Redesigning a nanobody against an inhibitor I9 domain

Our target is an inhibitor I9 domain-containing protein from Conidiobolus coronatus.

Target sequence: MESHGLYIITLKEKKDIQLLEDIKSKVLDSVKNLGGNIVENDHNITAAEAEINNVLFVNLPHDDYDKLLDNPHVETVAPLVVV

Starting nanobody, numbered sequentially along the chain: QVQLQESGGGLVMTGGSLRLSCAVSGRTFSPLAMAWFRQAPGKEREFVSGMIIFPGITYSADSVKDRFTISRDKTKNTVYLQMNSLKPEDTAVYYCAALRLGSGDYSLSEDGMSYWGQGTQVTVSS

In silico complex, binder last:
């Protein structure tokens, strides 16, 4: 039985790339504290991909995923449902 | 403004292969996910295969997962569907669809997708 699911996290900061990297690190800590992990991304965001720069894909336990909203940098937390 | 254009459909014999392409216009557009759906005559449109673009995770319907492969050309903002071992049951109009940020709820489902192509016909004959 799957205890974790894929979630899309949007961040309040949308434009400042340096600040976004710091914010992503802090949000990752919150994700880990909830028992989740970031879905690994091993390539840089291109100019064509700038529209999604404030988005993280994470695995989170289905319980308590909404507690990520306690992080002040997080705008939304929403599941990505396949099928 | 986002536009999706499918190509590569056609007539193929049972057991054959086709490769569908979906071109996304605009280099500044970056969907969260892309997916292929299909609709056979008299049936509802159904999910075939999808990809979460940024991390590259793929999903396929059980009926096609051993025969169809979704992929992306990182240099051309283009998504492909490689269809092998085609069967008459695969005959349908195939649609490309994209999921954008800001929809609120995110689903690789017909109702969840943000943009749709016009479709390309695939016909598999005996």

All structures and binding effects here are computed predictions, not measurements.

We begin with two binder substitutions, L32M and S107D, and the modelled interaction gets much weaker. In the starting design, our first template, Leu32 rests against the target's Phe57, while Ser107 grazes its Leu80 and Val81. A charge beside those nonpolar residues may be costly, but this candidate cannot be placed reliably, and either change could be responsible.

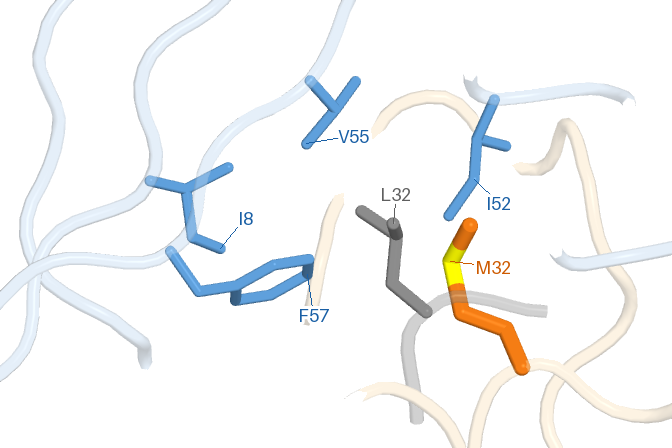
L32M near target Ile8, Ile52, Val55 and Phe57, with the old side chain gray, the new one orange and the target blue. Here and below, any dashes link polar atoms that lie close in one sampled model; only those that persist from model to model count as bonds in the text.

Next come T28S and F29G in CDR1, and the ranking hardly moves. Both original residues only brush the target's Glu51, and their replacements make no lasting contact. Even an aromatic ring seems dispensable here. We keep the template.

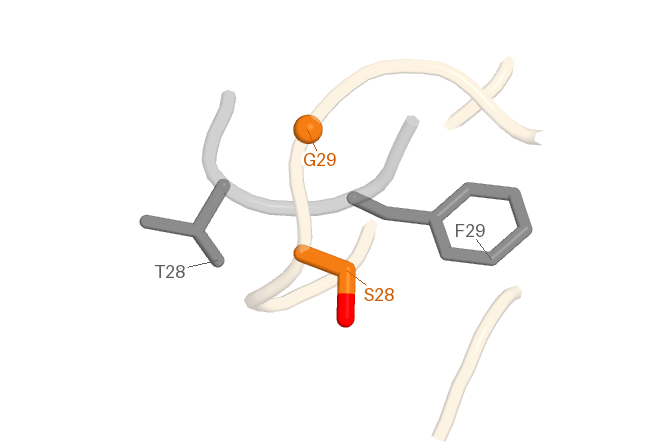
T28S and F29G, with the old binder overlaid on the new pose.

With I53L and G104E, the candidate ranks higher and becomes the template. Leu53 just reaches target Ile45, and Glu104 skims target Ala78 and Pro79. The benefit may be indirect: the binder's Ser30 gains a hydrogen bond to target Glu51, and its Pro55 shifts from target Val39 to Asn41, adding a backbone hydrogen bond with Asp42.

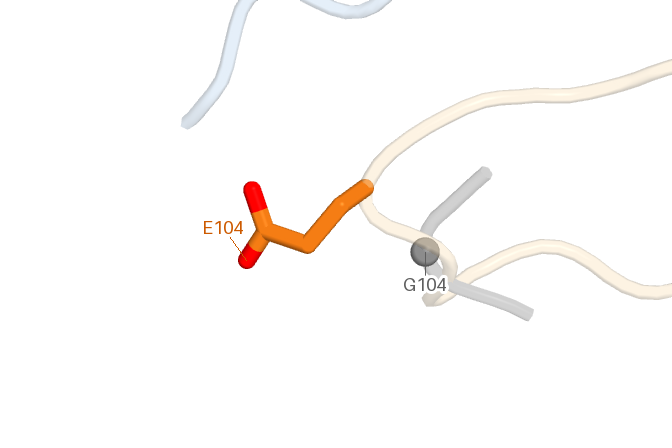
G104E, with no target residue near enough to draw.

Y59N with Y106K makes the modelled interaction far weaker, leaving no dependable pose. In the template, Tyr59 touches target Val82, and Tyr106 covers target Ile8, Ala78 and Leu80. An amide and a charged amine are probably poor replacements for rings on such nonpolar surfaces.

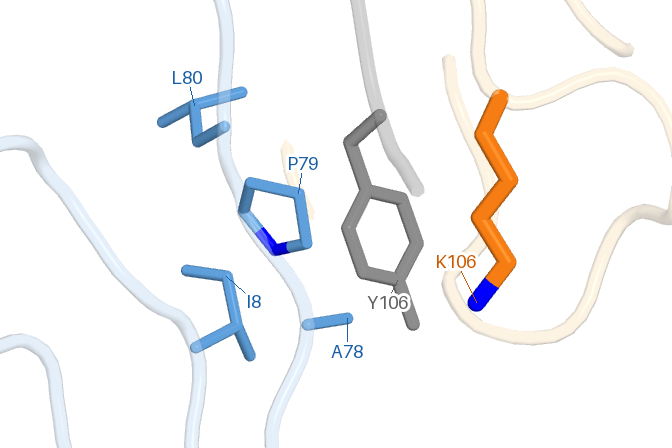
Y106K overlaid on the template's pose, near target Ile8, Ala78, Pro79 and Leu80.

Now take L53R and P55V, which rank about level with the template. Arg53, like leucine, only grazes target Ile45. The binder's Val55 keeps contact with target Phe57 and trades Asn41 for Val39, while the backbone bond to target Asp42 passes to binder Phe54. Binder Arg72 gains a salt bridge there, but Ser30 loses its hydrogen bond. Gains and losses may cancel, and we keep neither substitution.

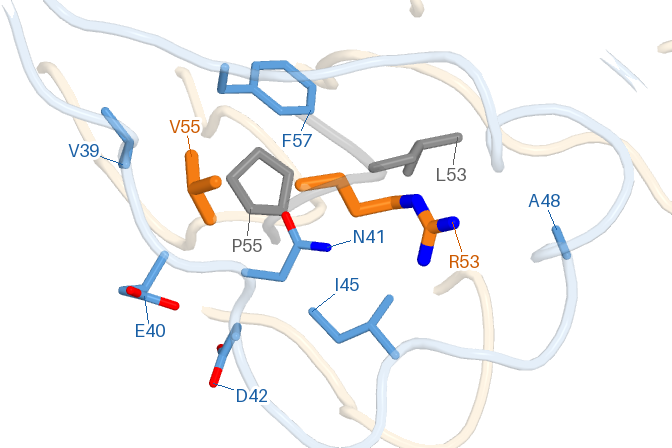
P55V and L53R, with target Val39, Asn41, Asp42, Ile45 and Phe57.

The candidate carrying L32S and I57Y ranks far lower. The template's Leu32 meets target Ile8, and its Ile57 meets target Val39 and Phe57. Serine removes nonpolar surface and tyrosine may crowd the site, though we have no trustworthy pose to check either idea.

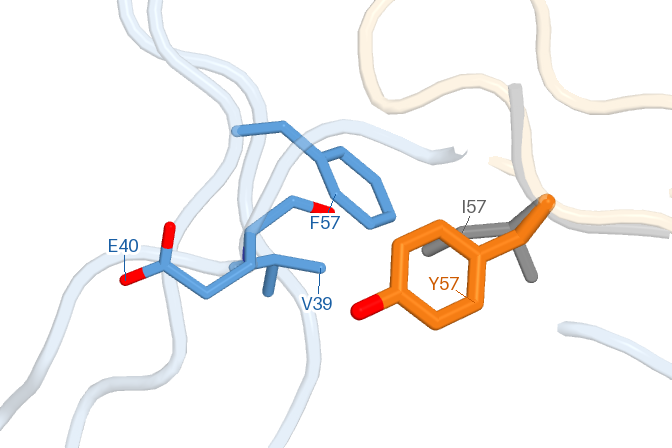
I57Y overlaid on the template's pose, near target Val39, Glu40 and Phe57.

When L99F is paired with E104Y, the modelled interaction weakens. Phe99 engages target Leu80 more fully than leucine does, but Tyr104 stays peripheral. Meanwhile, binder Ser30 lets go of target Glu51, and binder Leu32 leaves target Ile8. Those losses may outweigh the added packing.

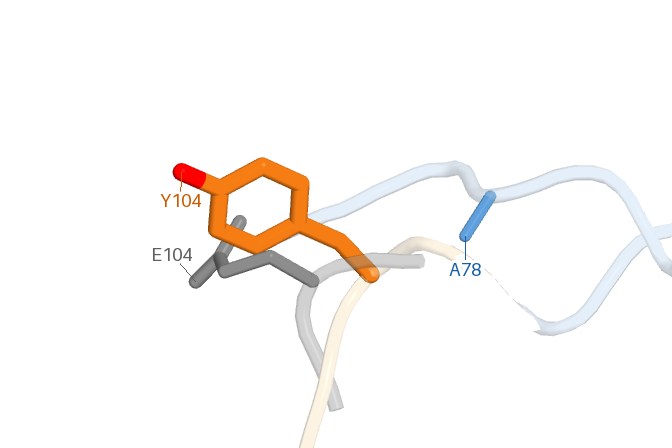
E104Y near target Ala78, with the old binder overlaid on the new pose.

G102F, on its own, ranks lower. Glycine has no steady contact, whereas the new ring reaches target Thr10 and Val55. However, binder Asp105 loses its contact with target Pro79, and binder Tyr106 its backbone bond to the same residue. On this template, accommodating the ring may cost more than it returns.

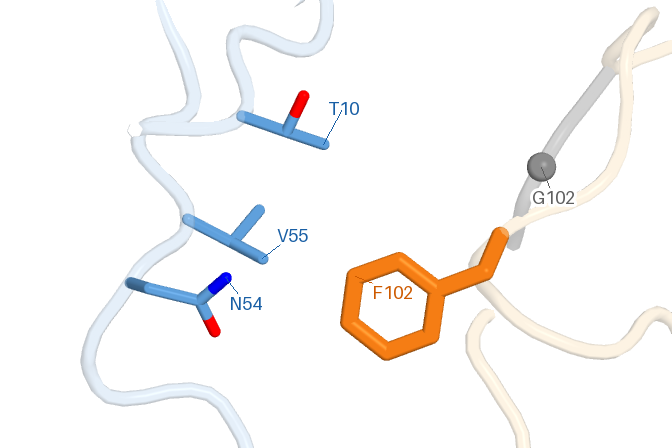
G102F beside target Thr10, Asn54 and Val55.

Combining Y106H and S109F gives a much weaker modelled interaction, with no reliable placement. The template's Ser109 scarcely reaches target Val83, while Tyr106 is well seated. A smaller, more polar histidine may cover that nonpolar seat poorly, although Phe109 could also interfere.

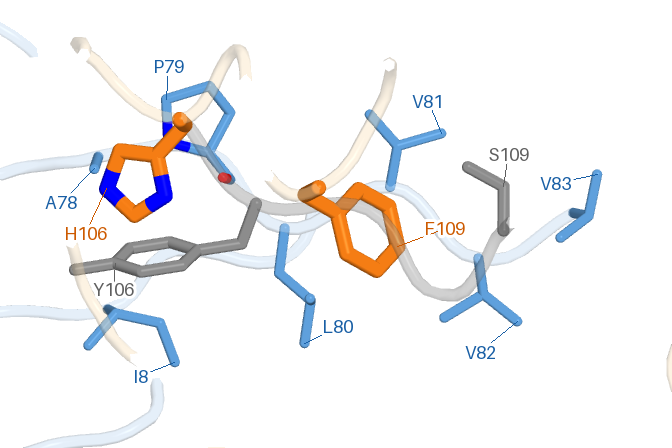
Y106H and S109F overlaid on the template's pose, with target Ile8 and Ala78 through Val83.

P55F together with L101V ranks lower. The binder's Val101 still touches target Val55. Its Phe55 lies against target Val39 and Phe57, but proline's backbone bond to target Asp42 disappears, and this time no neighbor takes it over. That may contribute to the drop.

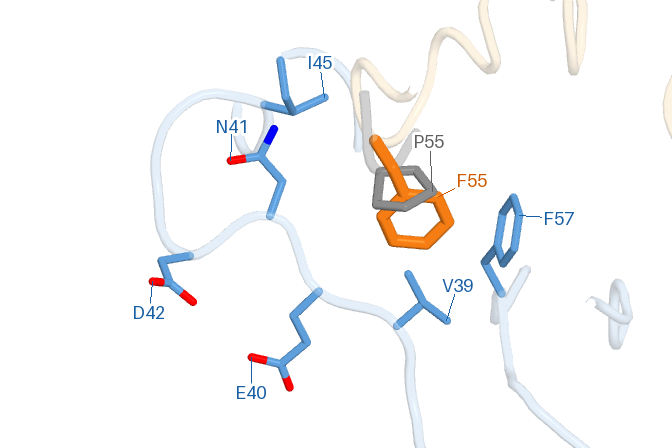
P55F among target Val39, Asn41, Asp42 and Phe57.

The single substitution I57L leaves the modelled interaction essentially unchanged. Leucine holds on to target Val39 but not Phe57, and hydrogen bonds rearrange elsewhere. This position apparently tolerates either branching pattern, and the template stays.

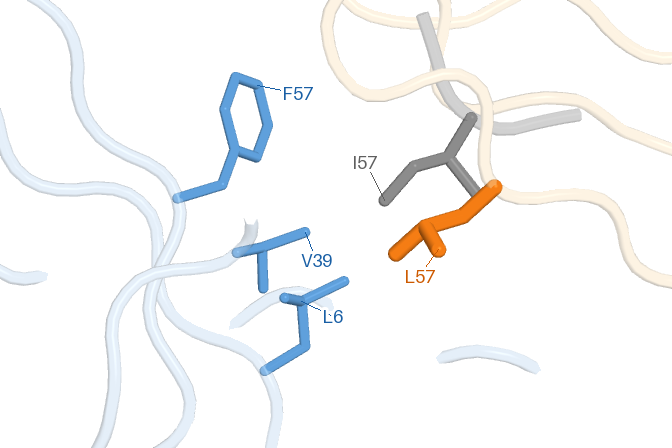
I57L near target Leu6, Val39 and Phe57.

With Y59Q and L108I, the candidate ranks lower. Both new residues still touch target Val82, and Ile108 even adds a backbone bond to target Val83, though binder Ser30 loses its hydrogen bond. The contacts offer no clear explanation.

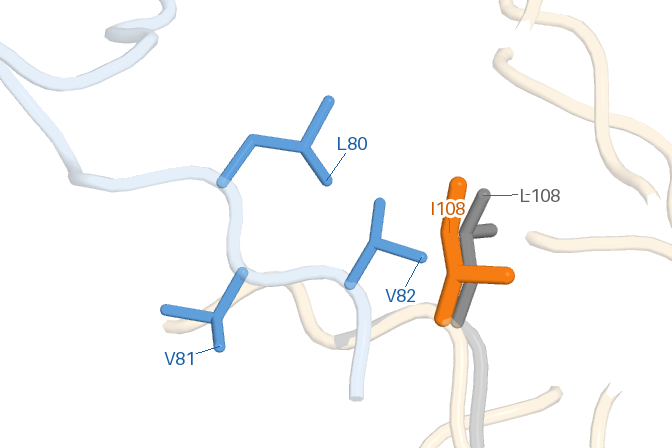
L108I alongside target Leu80, Val81 and Val82.

Now P55V returns with I52L, and the modelled interaction gets stronger. The binder's Leu52 keeps target Leu80 and adds Phe57. Its Val55 again meets target Val39 and Phe57, with binder Phe54 taking over the backbone bond to target Asp42. Since P55V brings no net gain alongside L53R, leucine's shape may matter, but neither change is tested alone. Both enter the template.

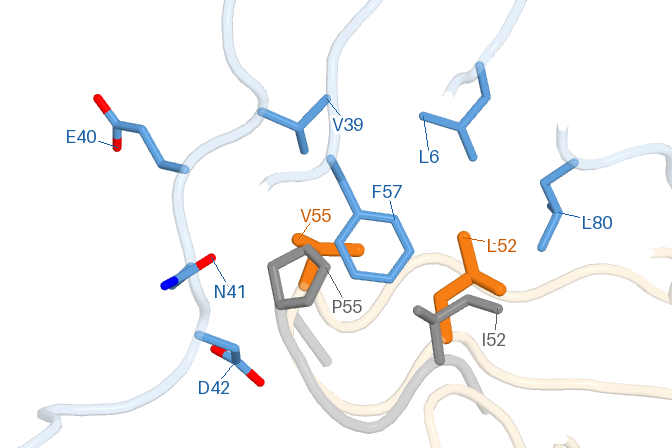
P55V and I52L, with target Leu6, Val39, Asp42, Phe57 and Leu80.

Against this template, F54W plus Y106L ranks far lower. Trp54 preserves phenylalanine's contacts and adds target Glu49. Leu106 keeps target Ile8 but loses Ala78, Leu80 and the backbone bond to Pro79. This suggests that position 106 needs a ring's breadth as well as hydrophobicity, though tryptophan may share the blame.

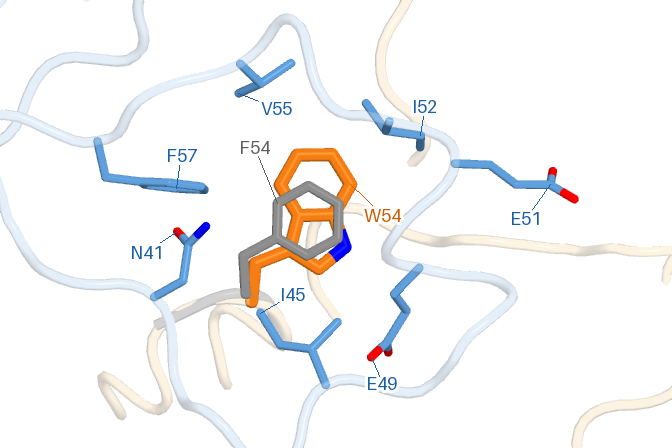
F54W among target Glu49, Ile52, Val55 and Phe57.

The modelled interaction weakens with L52F and L101Q. Phe52 keeps leucine's partners, but Gln101 loses target Val55, plausibly because an amide suits that nonpolar spot poorly. Binder Tyr106 also slips away from target Pro79 and Leu80.

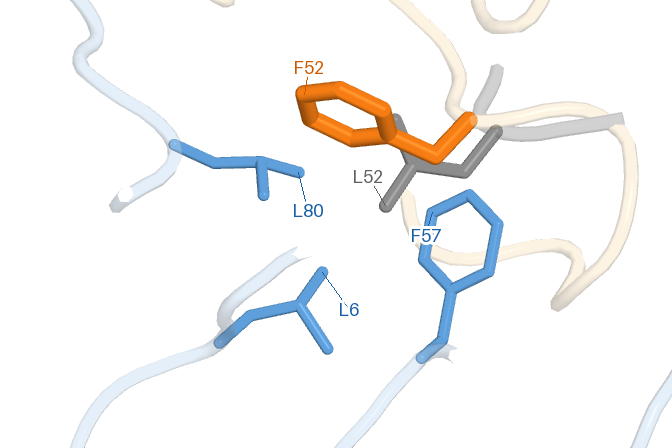
L52F near target Leu6, Phe57 and Leu80.

Y106D with S107V ranks far lower, and its pose is uncertain. The template's Ser107 only brushes target Val81, so suspicion falls on Asp106, which offers a short, charged side chain to the hydrocarbon patch that tyrosine covers.

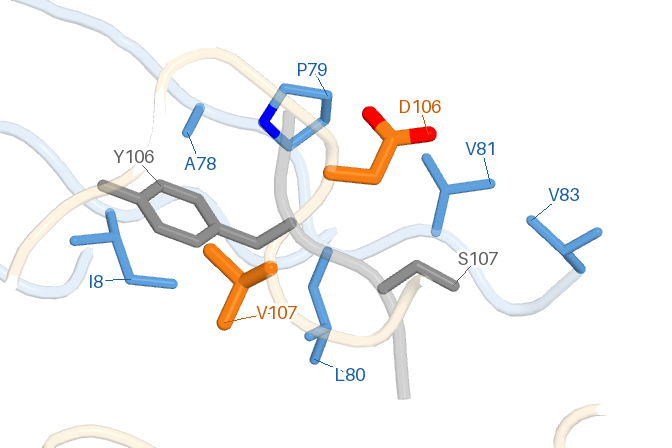
Y106D and S107V, with target Ile8, Ala78, Leu80 and Val81.

We come back to G102F, and on the current template it ranks higher, so we keep it. The ring again reaches target Thr10 and Val55, and the backbone bond to target Pro79 is again lost. Now, though, binder Tyr59 and Leu108 gain contact with target Leu80, and binder Lys74 with target Ile45. The two templates differ only by I52L and P55V, so those CDR2 changes may let the interface settle around the ring.

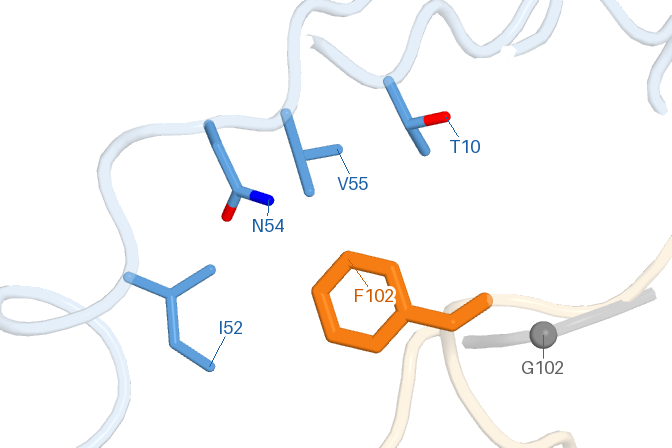
G102F beside target Thr10, Ile52, Asn54 and Val55.

F54M makes the modelled interaction weaker and is set aside. Methionine retains the backbone bond to target Asp42 but loses target Ile52, while binder Phe102 leaves target Val55. A flexible chain probably fills this space less well than a flat ring.

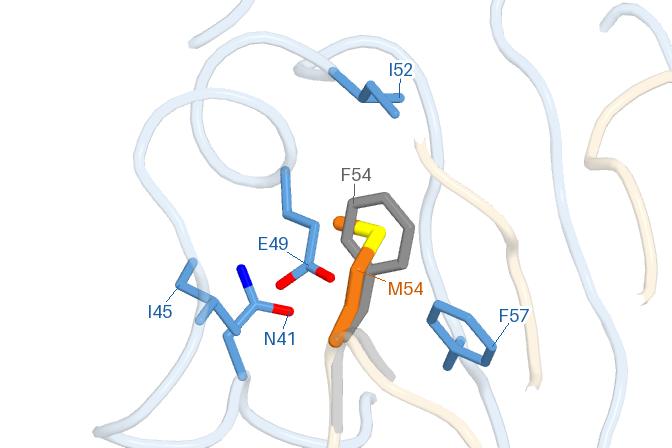
F54M among target Ile45, Glu49, Ile52 and Phe57.

The best design therefore carries I52L, I53L, P55V, G102F and G104E. It ranks far higher than the start, and its interface is predicted with confidence.

Its sequence: QVQLQESGGGLVMTGGSLRLSCAVSGRTFSPLAMAWFRQAPGKEREFVSGMLLFVGITYSADSVKDRFTISRDKTKNTVYLQMNSLKPEDTAVYYCAALRLFSEDYSLSEDGMSYWGQGTQVTVSS

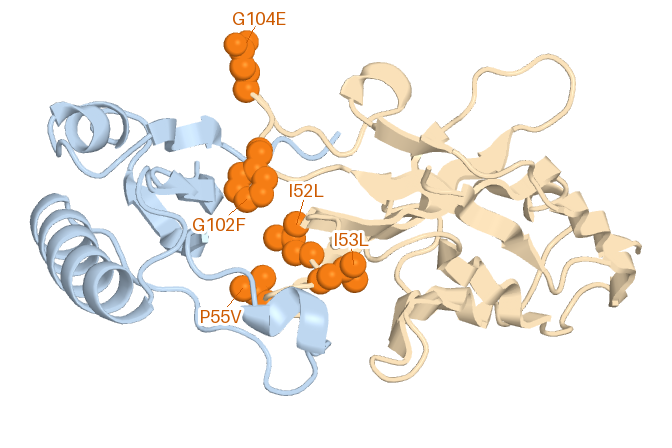
The final complex, with the target pale blue, the binder pale orange and the changed side chains as orange spheres.

So what does this target want? The predictions favor nonpolar side chains across its strands, secured by backbone hydrogen bonds to its Asp42 and Val81. In the binder's CDR3, that means Tyr106 over target Ile8, Ala78 and Leu80, supported by leucines at 101 and 108. In CDR2, it means Phe54 against target Ile52 and Phe57, aliphatic residues at 52 and 55, and Tyr59 against target Val82. Binder Leu32 adds nonpolar contact, and framework Arg72 forms a salt bridge with target Glu49.

The predictions argue against polar replacements for those hydrophobic residues, and against giving up the rings at binder positions 54 and 106. Every candidate lacking Tyr106 ranks far lower, though each also carries a second substitution. Added bulk depends on its surroundings: Phe102 is favored only on the template that already has leucine at 52 and valine at 55.